Client: One asparagine stands out at this site, set between an alanine and a glycine in a loop of the target, a SpoVG family protein from Melioribacter roseus. The binder is an antibody Fv.

The target sequence is MKILRMSKVQSGGKTVAFFDIQTDDGIVIKGFRLVNGANGLFLSAPNEKGKDGKFYETVILPKEMKKELEKKAVDEYNR

The starting binder is VH: QVQLVQSGAEVKKPGASVKVSCKASGYSSTRAYYHWVRQAPGQGLEWIGKIFVYNDETHFNQKFEDRATLTVDRSTSTVYMELSSLRSEDTAVYYCAKIISAQLVYWGQGTTVTVSS VL: DIQMTQSPSSLSASVGDRVTITCRTSGNIYGNLAWYQQKPGKAPKLLIYNADDLQDAVPSRFSGSGSGTDYTLTISSLQPEDFATYYCQHVSDYGSTFGGGTKVEIK

This is the structural model for those sequences.
Amino acid sequence: MKILRMSKVQSGGKTVAFFDIQTDDGIVIKGFRLVNGANGLFLSAPNEKGKDGKFYETVILPKEMKKELEKKAVDEYNR
Amino acid sequence: QVQLVQSGAEVKKPGASVKVSCKASGYSSTRAYYHWVRQAPGQGLEWIGKIFVYNDETHFNQKFEDRATLTVDRSTSTVYMELSSLRSEDTAVYYCAKIISAQLVYWGQGTTVTVSS
Amino acid sequence: DIQMTQSPSSLSASVGDRVTITCRTSGNIYGNLAWYQQKPGKAPKLLIYNADDLQDAVPSRFSGSGSGTDYTLTISSLQPEDFATYYCQHVSDYGSTFGGGTKVEIK
Repeated sequence: MKILRMSKVQSGGKTVAFFDIQTDDGIVIKGFRLVNGANGLFLSAPNEKGKDGKFYETVILPKEMKKELEKKAVDEYNR
Repeated sequence: QVQLVQSGAEVKKPGASVKVSCKASGYSSTRAYYHWVRQAPGQGLEWIGKIFVYNDETHFNQKFEDRATLTVDRSTSTVYMELSSLRSEDTAVYYCAKIISAQLVYWGQGTTVTVSS
Repeated sequence: DIQMTQSPSSLSASVGDRVTITCRTSGNIYGNLAWYQQKPGKAPKLLIYNADDLQDAVPSRFSGSGSGTDYTLTISSLQPEDFATYYCQHVSDYGSTFGGGTKVEIK
């Protein structure tokens, strides 16, 4: 799994970057974000707003894959 | 890999000030928090405050608000914690911690500050 | 301000025992909780982040669980190197709080 392209955001908002990924078998998934929270940067998977006004992930990563991707995204952001 | 190296041990008299440094090596981050935590002998961990590298925004434990100051020197990747009006109960090991994410947390080795008459 | 009550304050256990440490918060912290291990003369070591995520290189006998105001650290089979003091921590936008600690001693 690798990060294809990261677009950094220079505003003072919570979202600090957008990025896309490519899986080991070649699937490209767009619309990941890196977000600044109370405990530093965290990964936000692609999501959509539901009819109830809440946001739901449209891409659901296995827990260990999400941890690995988040670490890679934070490393890429700080390069 | 990030390493944090803190300044050496300090012996101070009551009423004095102490300034502890925390130097980071490794990649530079524009979005990191530095936390300061102390531990008196035989006691638990006590949070002092934090500073956000991006904009120097600080927050303190109310207990320390009047006496603690946090600063960042970005050119040397060094954070400073100054505690004024020292008392004997300020005798503790003082730690810095760099927070890049919930997982990427790095601690300094600690700095012993002894306050005695 | 979030208050954190950690229990027990100390416990005695034997190698191989299952150990459970709890952290109770005065308000919902939404899983924003870390568990640390500390040995004498050393900086705290992160074991668990986000309530239940195991840090790299930490043995799988450590696990975290809980939600809302109630959180638990479990050591499934205590090892000699696990005799230490354990702390929970919450971090918010405005500050942080540590639990009072739990000293795990040899029985």

Consultant: That is N39, and the site also takes in nearby strands and a helical stretch from K63 to N78. Binder residues carry HC or LC for heavy or light chain, unmarked residues are the target's, and numbering runs sequentially along each chain. Every structure and binding effect here is a prediction from modelled interfaces, not a measurement. Each step builds on the best design so far, the incumbent.

Client: What does HC Y33→S do?

Consultant: The modelled interaction gets weaker, so the starting design stays. This CDR-H1 tyrosine hydrogen-bonds to N36 and the G37 backbone and rests against G40. Serine, probably too short, holds none of these, and other binder contacts with A38 and N39 go too.

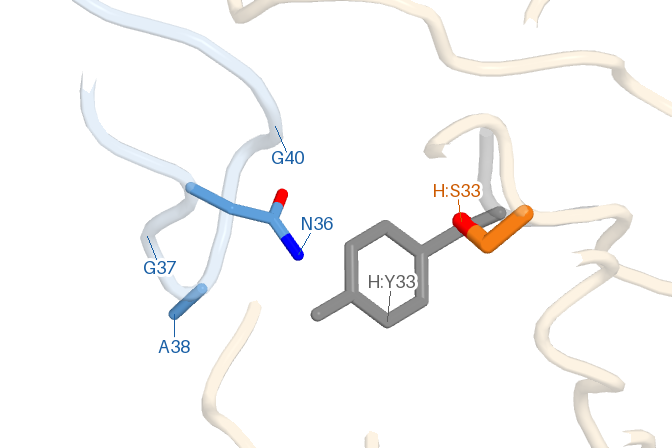
HC Y33→S near N36, G37, A38 and G40, with the old side chain gray, the new one orange and target residues blue. Each close-up shows one of several predicted models, with close polar atoms joined by dashes; the text follows the consensus of the predictions, so the two can differ.

Client: What about HC S28→E with HC S29→A?

Consultant: Predicted binding strengthens, making this the incumbent. HC S29 gives up a hydrogen bond to N78, and both new CDR-H1 residues only graze it. The contacts don't explain the gain.

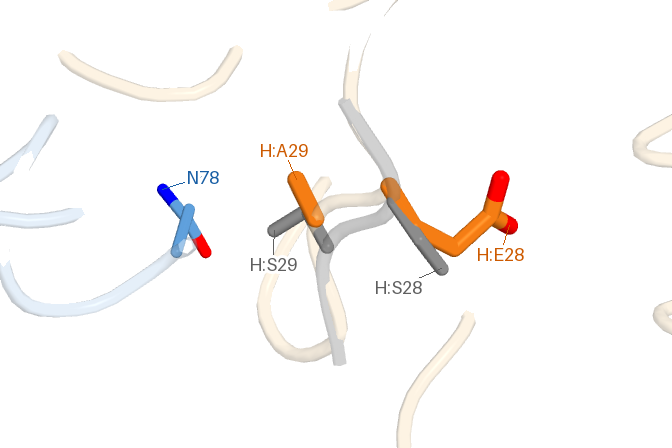
HC S28→E and HC S29→A beside N78.

Client: And HC Y54→F with LC D53→N?

Consultant: The modelled interaction is much weaker, and both swaps are dropped. In CDR-L2, the neutral amide loses aspartate's salt bridge to K63 and its packing on K67. HC 54, in CDR-H2, hardly reaches the target either way. Lost charge pairing could contribute, but neither swap is isolated.

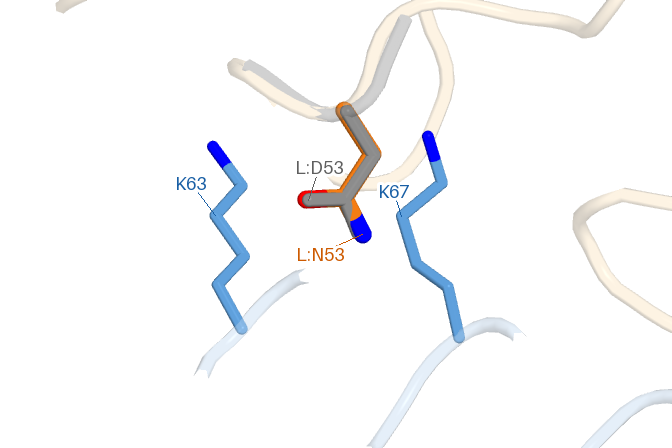
LC D53→N with K63 and K67.

Client: How do HC R31→T and HC Y33→N fare?

Consultant: They weaken the modelled interaction and are discarded. In CDR-H1, threonine keeps arginine's contact with Y77 but trades V16 for L41. Asparagine can hydrogen-bond, yet retains none of tyrosine's contacts, again suggesting that reach matters.

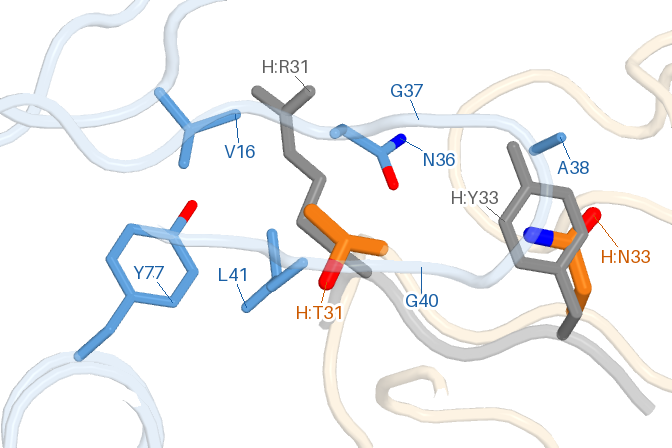
HC R31→T and HC Y33→N among V16, N36, G37, G40, L41 and Y77.

Client: What happens with HC L104→Q?

Consultant: The modelled interaction gets stronger, and the swap is kept. Like leucine, this CDR-H3 glutamine lies against V74, but its amide adds a hydrogen bond to D75. That apparently outweighs losing the salt bridge between LC D56 and K71.

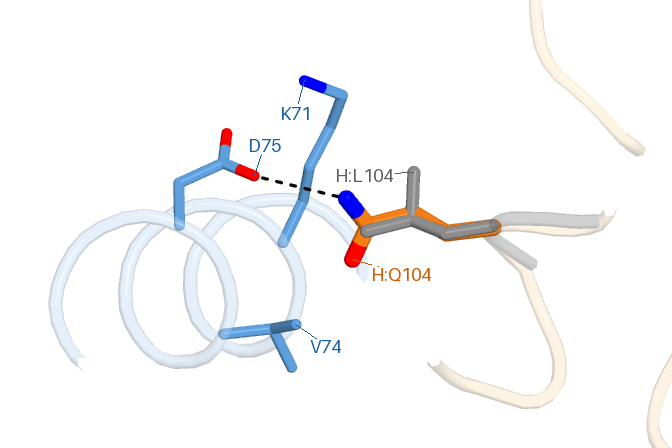
HC L104→Q beside K71, V74 and D75.

Client: Suppose we combine HC I99→V, LC N32→D and LC V91→T.

Consultant: A stronger modelled interaction makes this the incumbent. HC 99 in CDR-H3 still sits against N39, and LC 91 in CDR-L3 against A38 and N39. In CDR-L1, LC 32 goes from no lasting contact to hydrogen-bonding with N39. A carboxylate is a good partner for that amide, though the three swaps share the credit.

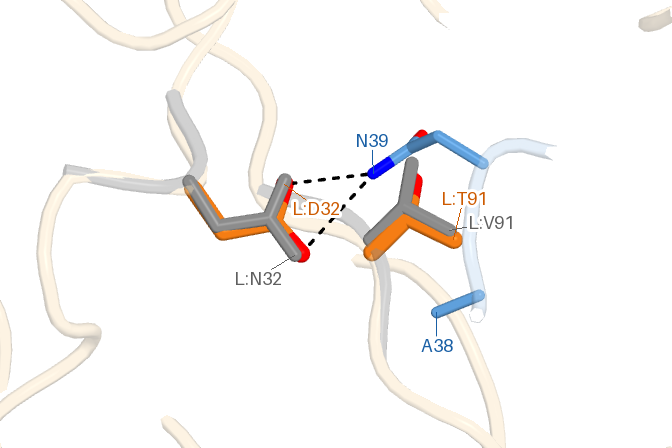
LC V91→T and LC N32→D around A38 and N39.

Client: What of HC Y33→V with HC Y54→R?

Consultant: Predicted binding weakens sharply, so the incumbent stands. Valine loses all the tyrosine's contacts, and packing elsewhere on N36, A38 and N39 falls away. Arginine merely skims Q10 to G12. The missing tyrosine is a plausible cause, though arginine may contribute.

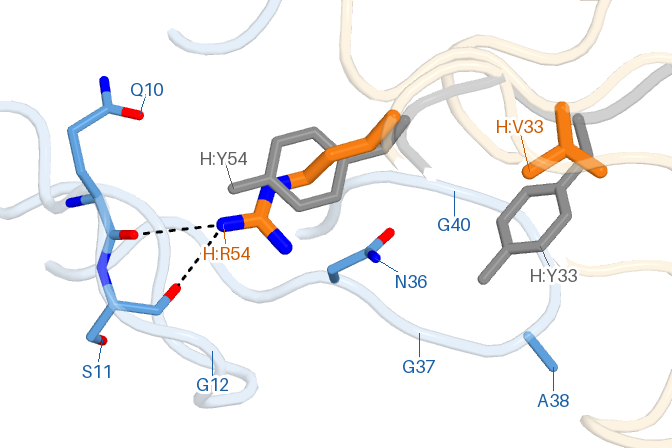
HC Y33→V and HC Y54→R near Q10 to G12 and N36 to G40.

Client: How about HC E28→P with LC Y30→D?

Consultant: The modelled interaction strengthens, and both carry forward. HC 28 still only brushes N78, and LC 30 in CDR-L1 has no stable contact before or after. Elsewhere, HC Y27 gains a hydrogen bond to the V74 backbone and packing on D75, while HC Q103 bonds to E70. Any benefit seems indirect and can't be assigned to either swap.

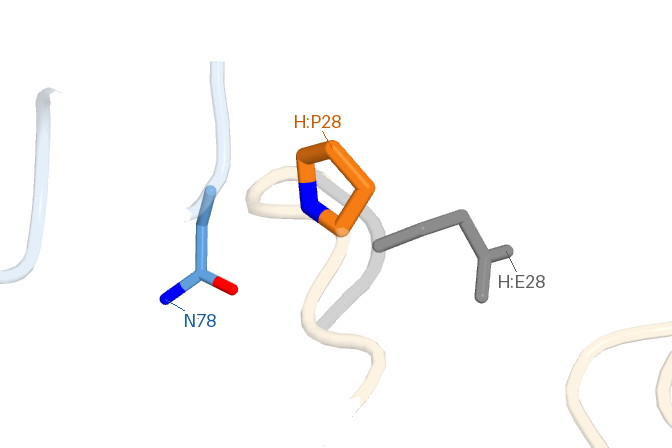
HC E28→P beside N78.

Client: And HC P28→G with LC S92→T?

Consultant: The modelled interaction is essentially unchanged, so neither is kept. HC 28 remains at the fringe of N78, and LC 92 in CDR-L3 at the fringe of A38. HC Y27 loses its recently gained contacts, which suggests that neither they nor the proline are essential.

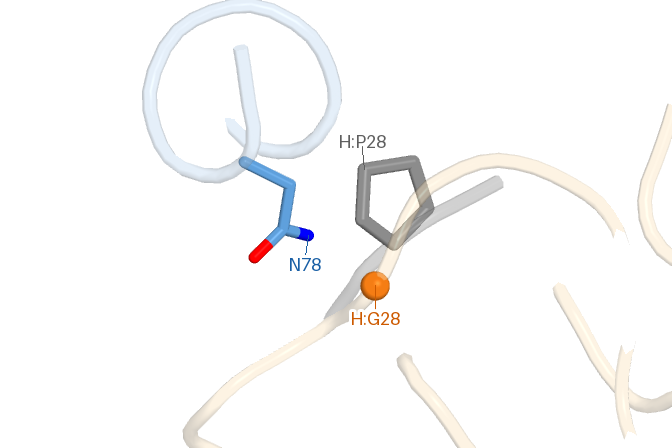
HC P28→G next to N78.

Client: What comes of HC V99→I with LC D53→N?

Consultant: Predicted binding holds level, and the incumbent stays. Isoleucine meets N39 as valine does. Asparagine still touches K63, without the salt bridge or the K67 contact. That bridge looks dispensable here, so its loss is an incomplete explanation for the earlier drop.

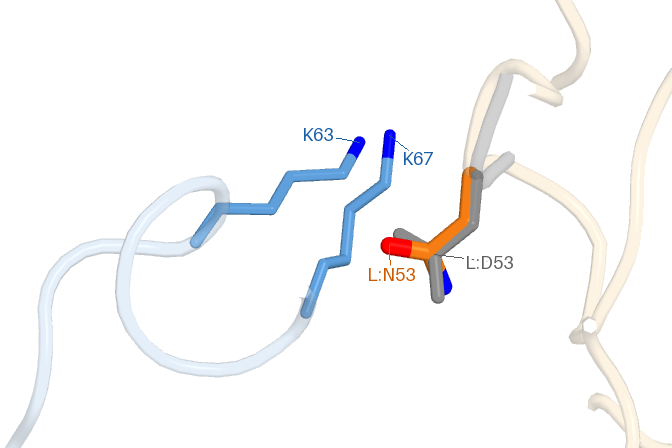
LC D53→N alongside K63 and K67.

Client: Then HC Y27→A with LC L54→E?

Consultant: No real change in the modelled interaction, and neither is adopted. Alanine sheds the CDR-H1 tyrosine's hydrogen bonds to V74 and D75 and scarcely reaches N78. In CDR-L2, glutamate comes near the like-charged E64 but keeps the hydrogen bond to K67, which uses the binder's backbone.

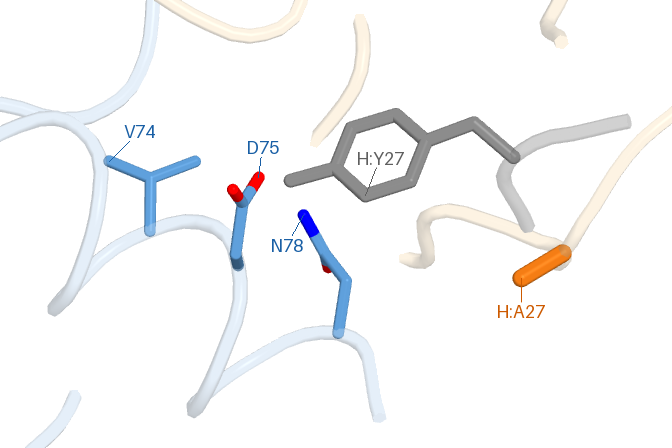
HC Y27→A near V74, D75 and N78.

Client: What do HC R31→S and HC Q103→I do?

Consultant: The modelled interaction gets far weaker, and both are rejected. Serine touches L41 and Y77 but lacks arginine's V16 packing and hydrogen bond to Y77. In CDR-H3, isoleucine leans on K71 and cannot replace glutamine's bonds to E70 and the K67 backbone. HC Y33 also loses its G37 bond. Either swap could be responsible.

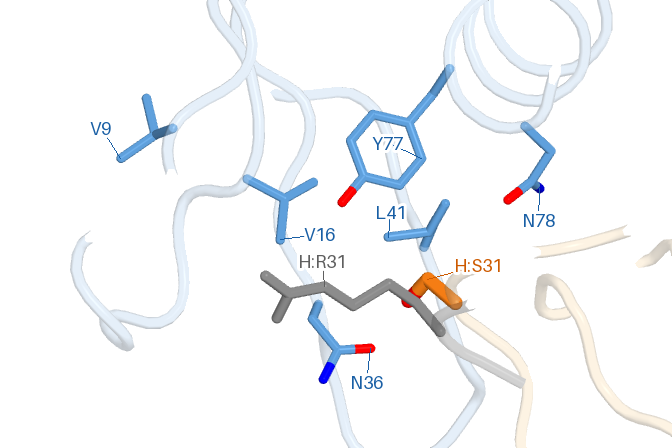
HC R31→S among V9, V16, N36, L41, Y77 and N78.

Client: And HC V99→H alone?

Consultant: Modelled strength stays about the same, so valine remains. Histidine only grazes N39 and G40, where valine packs against N39. HC Q103 loses both hydrogen bonds without evident cost, hinting that HC R31 mattered more in the previous step.

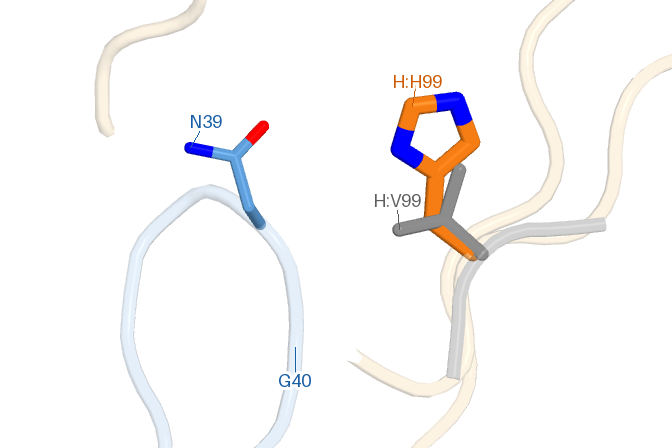
HC V99→H near N39 and G40.

Client: What about HC Y27→R, HC Y54→F and HC Q104→K together?

Consultant: The modelled interaction is comparable, leaving the incumbent in place. Arginine leaves V74 and D75 for R79, and phenylalanine picks up G12. Lysine lies on V74 and turns the D75 hydrogen bond into a salt bridge, so another long polar side chain seems acceptable, though effects could cancel.

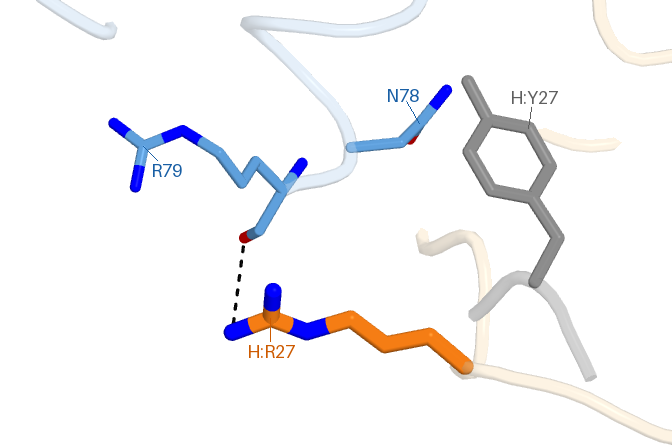
HC Y27→R near N78 and R79, with the old binder laid onto the new pose.

Client: How does HC Q104→N with LC D52→W turn out?

Consultant: The modelled interaction is markedly weaker, and neither survives. Asparagine, one carbon shorter, misses D75. In CDR-L2, bulky, uncharged tryptophan loses both the salt bridge and the backbone hydrogen bond to K63. Both losses could matter.

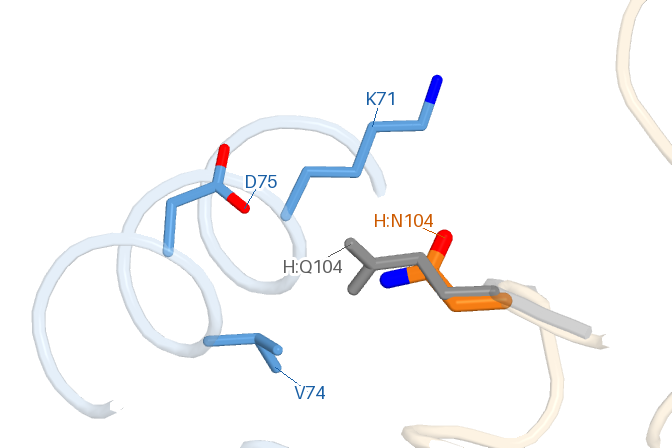
HC Q104→N near K71, V74 and D75.

Client: And HC Y27→D?

Consultant: Predicted binding is about even, so tyrosine stays. Aspartate gives up the bonds to V74 and D75 and barely meets N78. With alanine and arginine also tolerated, those contacts appear to contribute little.

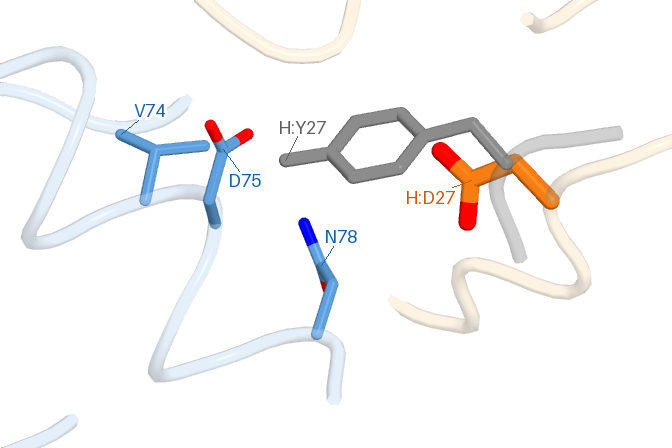
HC Y27→D beside V74, D75 and N78.

Client: Which design comes out best?

Consultant: The incumbent, with HC S28→P, HC S29→A, HC I99→V, HC L104→Q, LC Y30→D, LC N32→D and LC V91→T. Its modelled interaction is far stronger than the start's, and the interface is confidently predicted.

Its sequence is VH: QVQLVQSGAEVKKPGASVKVSCKASGYPATRAYYHWVRQAPGQGLEWIGKIFVYNDETHFNQKFEDRATLTVDRSTSTVYMELSSLRSEDTAVYYCAKVISAQQVYWGQGTTVTVSS VL: DIQMTQSPSSLSASVGDRVTITCRTSGNIDGDLAWYQQKPGKAPKLLIYNADDLQDAVPSRFSGSGSGTDYTLTISSLQPEDFATYYCQHTSDYGSTFGGGTKVEIK

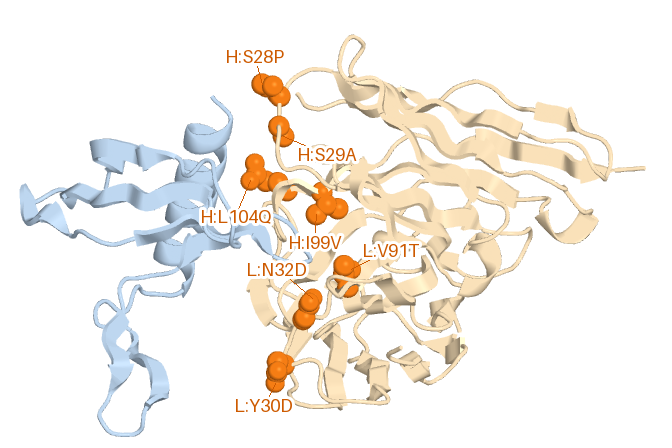
The whole final complex, target pale blue and binder pale orange, with side chains that differ from the start as orange spheres.

Client: So what does this target want?

Consultant: The predictions favor a close hold on the N36 to L41 stretch. Tyrosine at HC 33 spans N36 to G40, HC I100 and HC A102 pair backbone to backbone with L41 and N39, and aspartate at LC 32 bonds to N39. On the helical side, they favor a long polar residue at HC 104 that reaches D75. Arginine at HC 31, against V16 and Y77, and aspartate at LC 52, facing K63, look worth keeping, though neither is tested alone.

HC 27, HC 28 and HC 99 tolerate variety despite their contacts. Above all, avoid shrinking HC Y33, and be wary of short side chains at HC 31 and HC 104 or uncharged bulk at LC 52.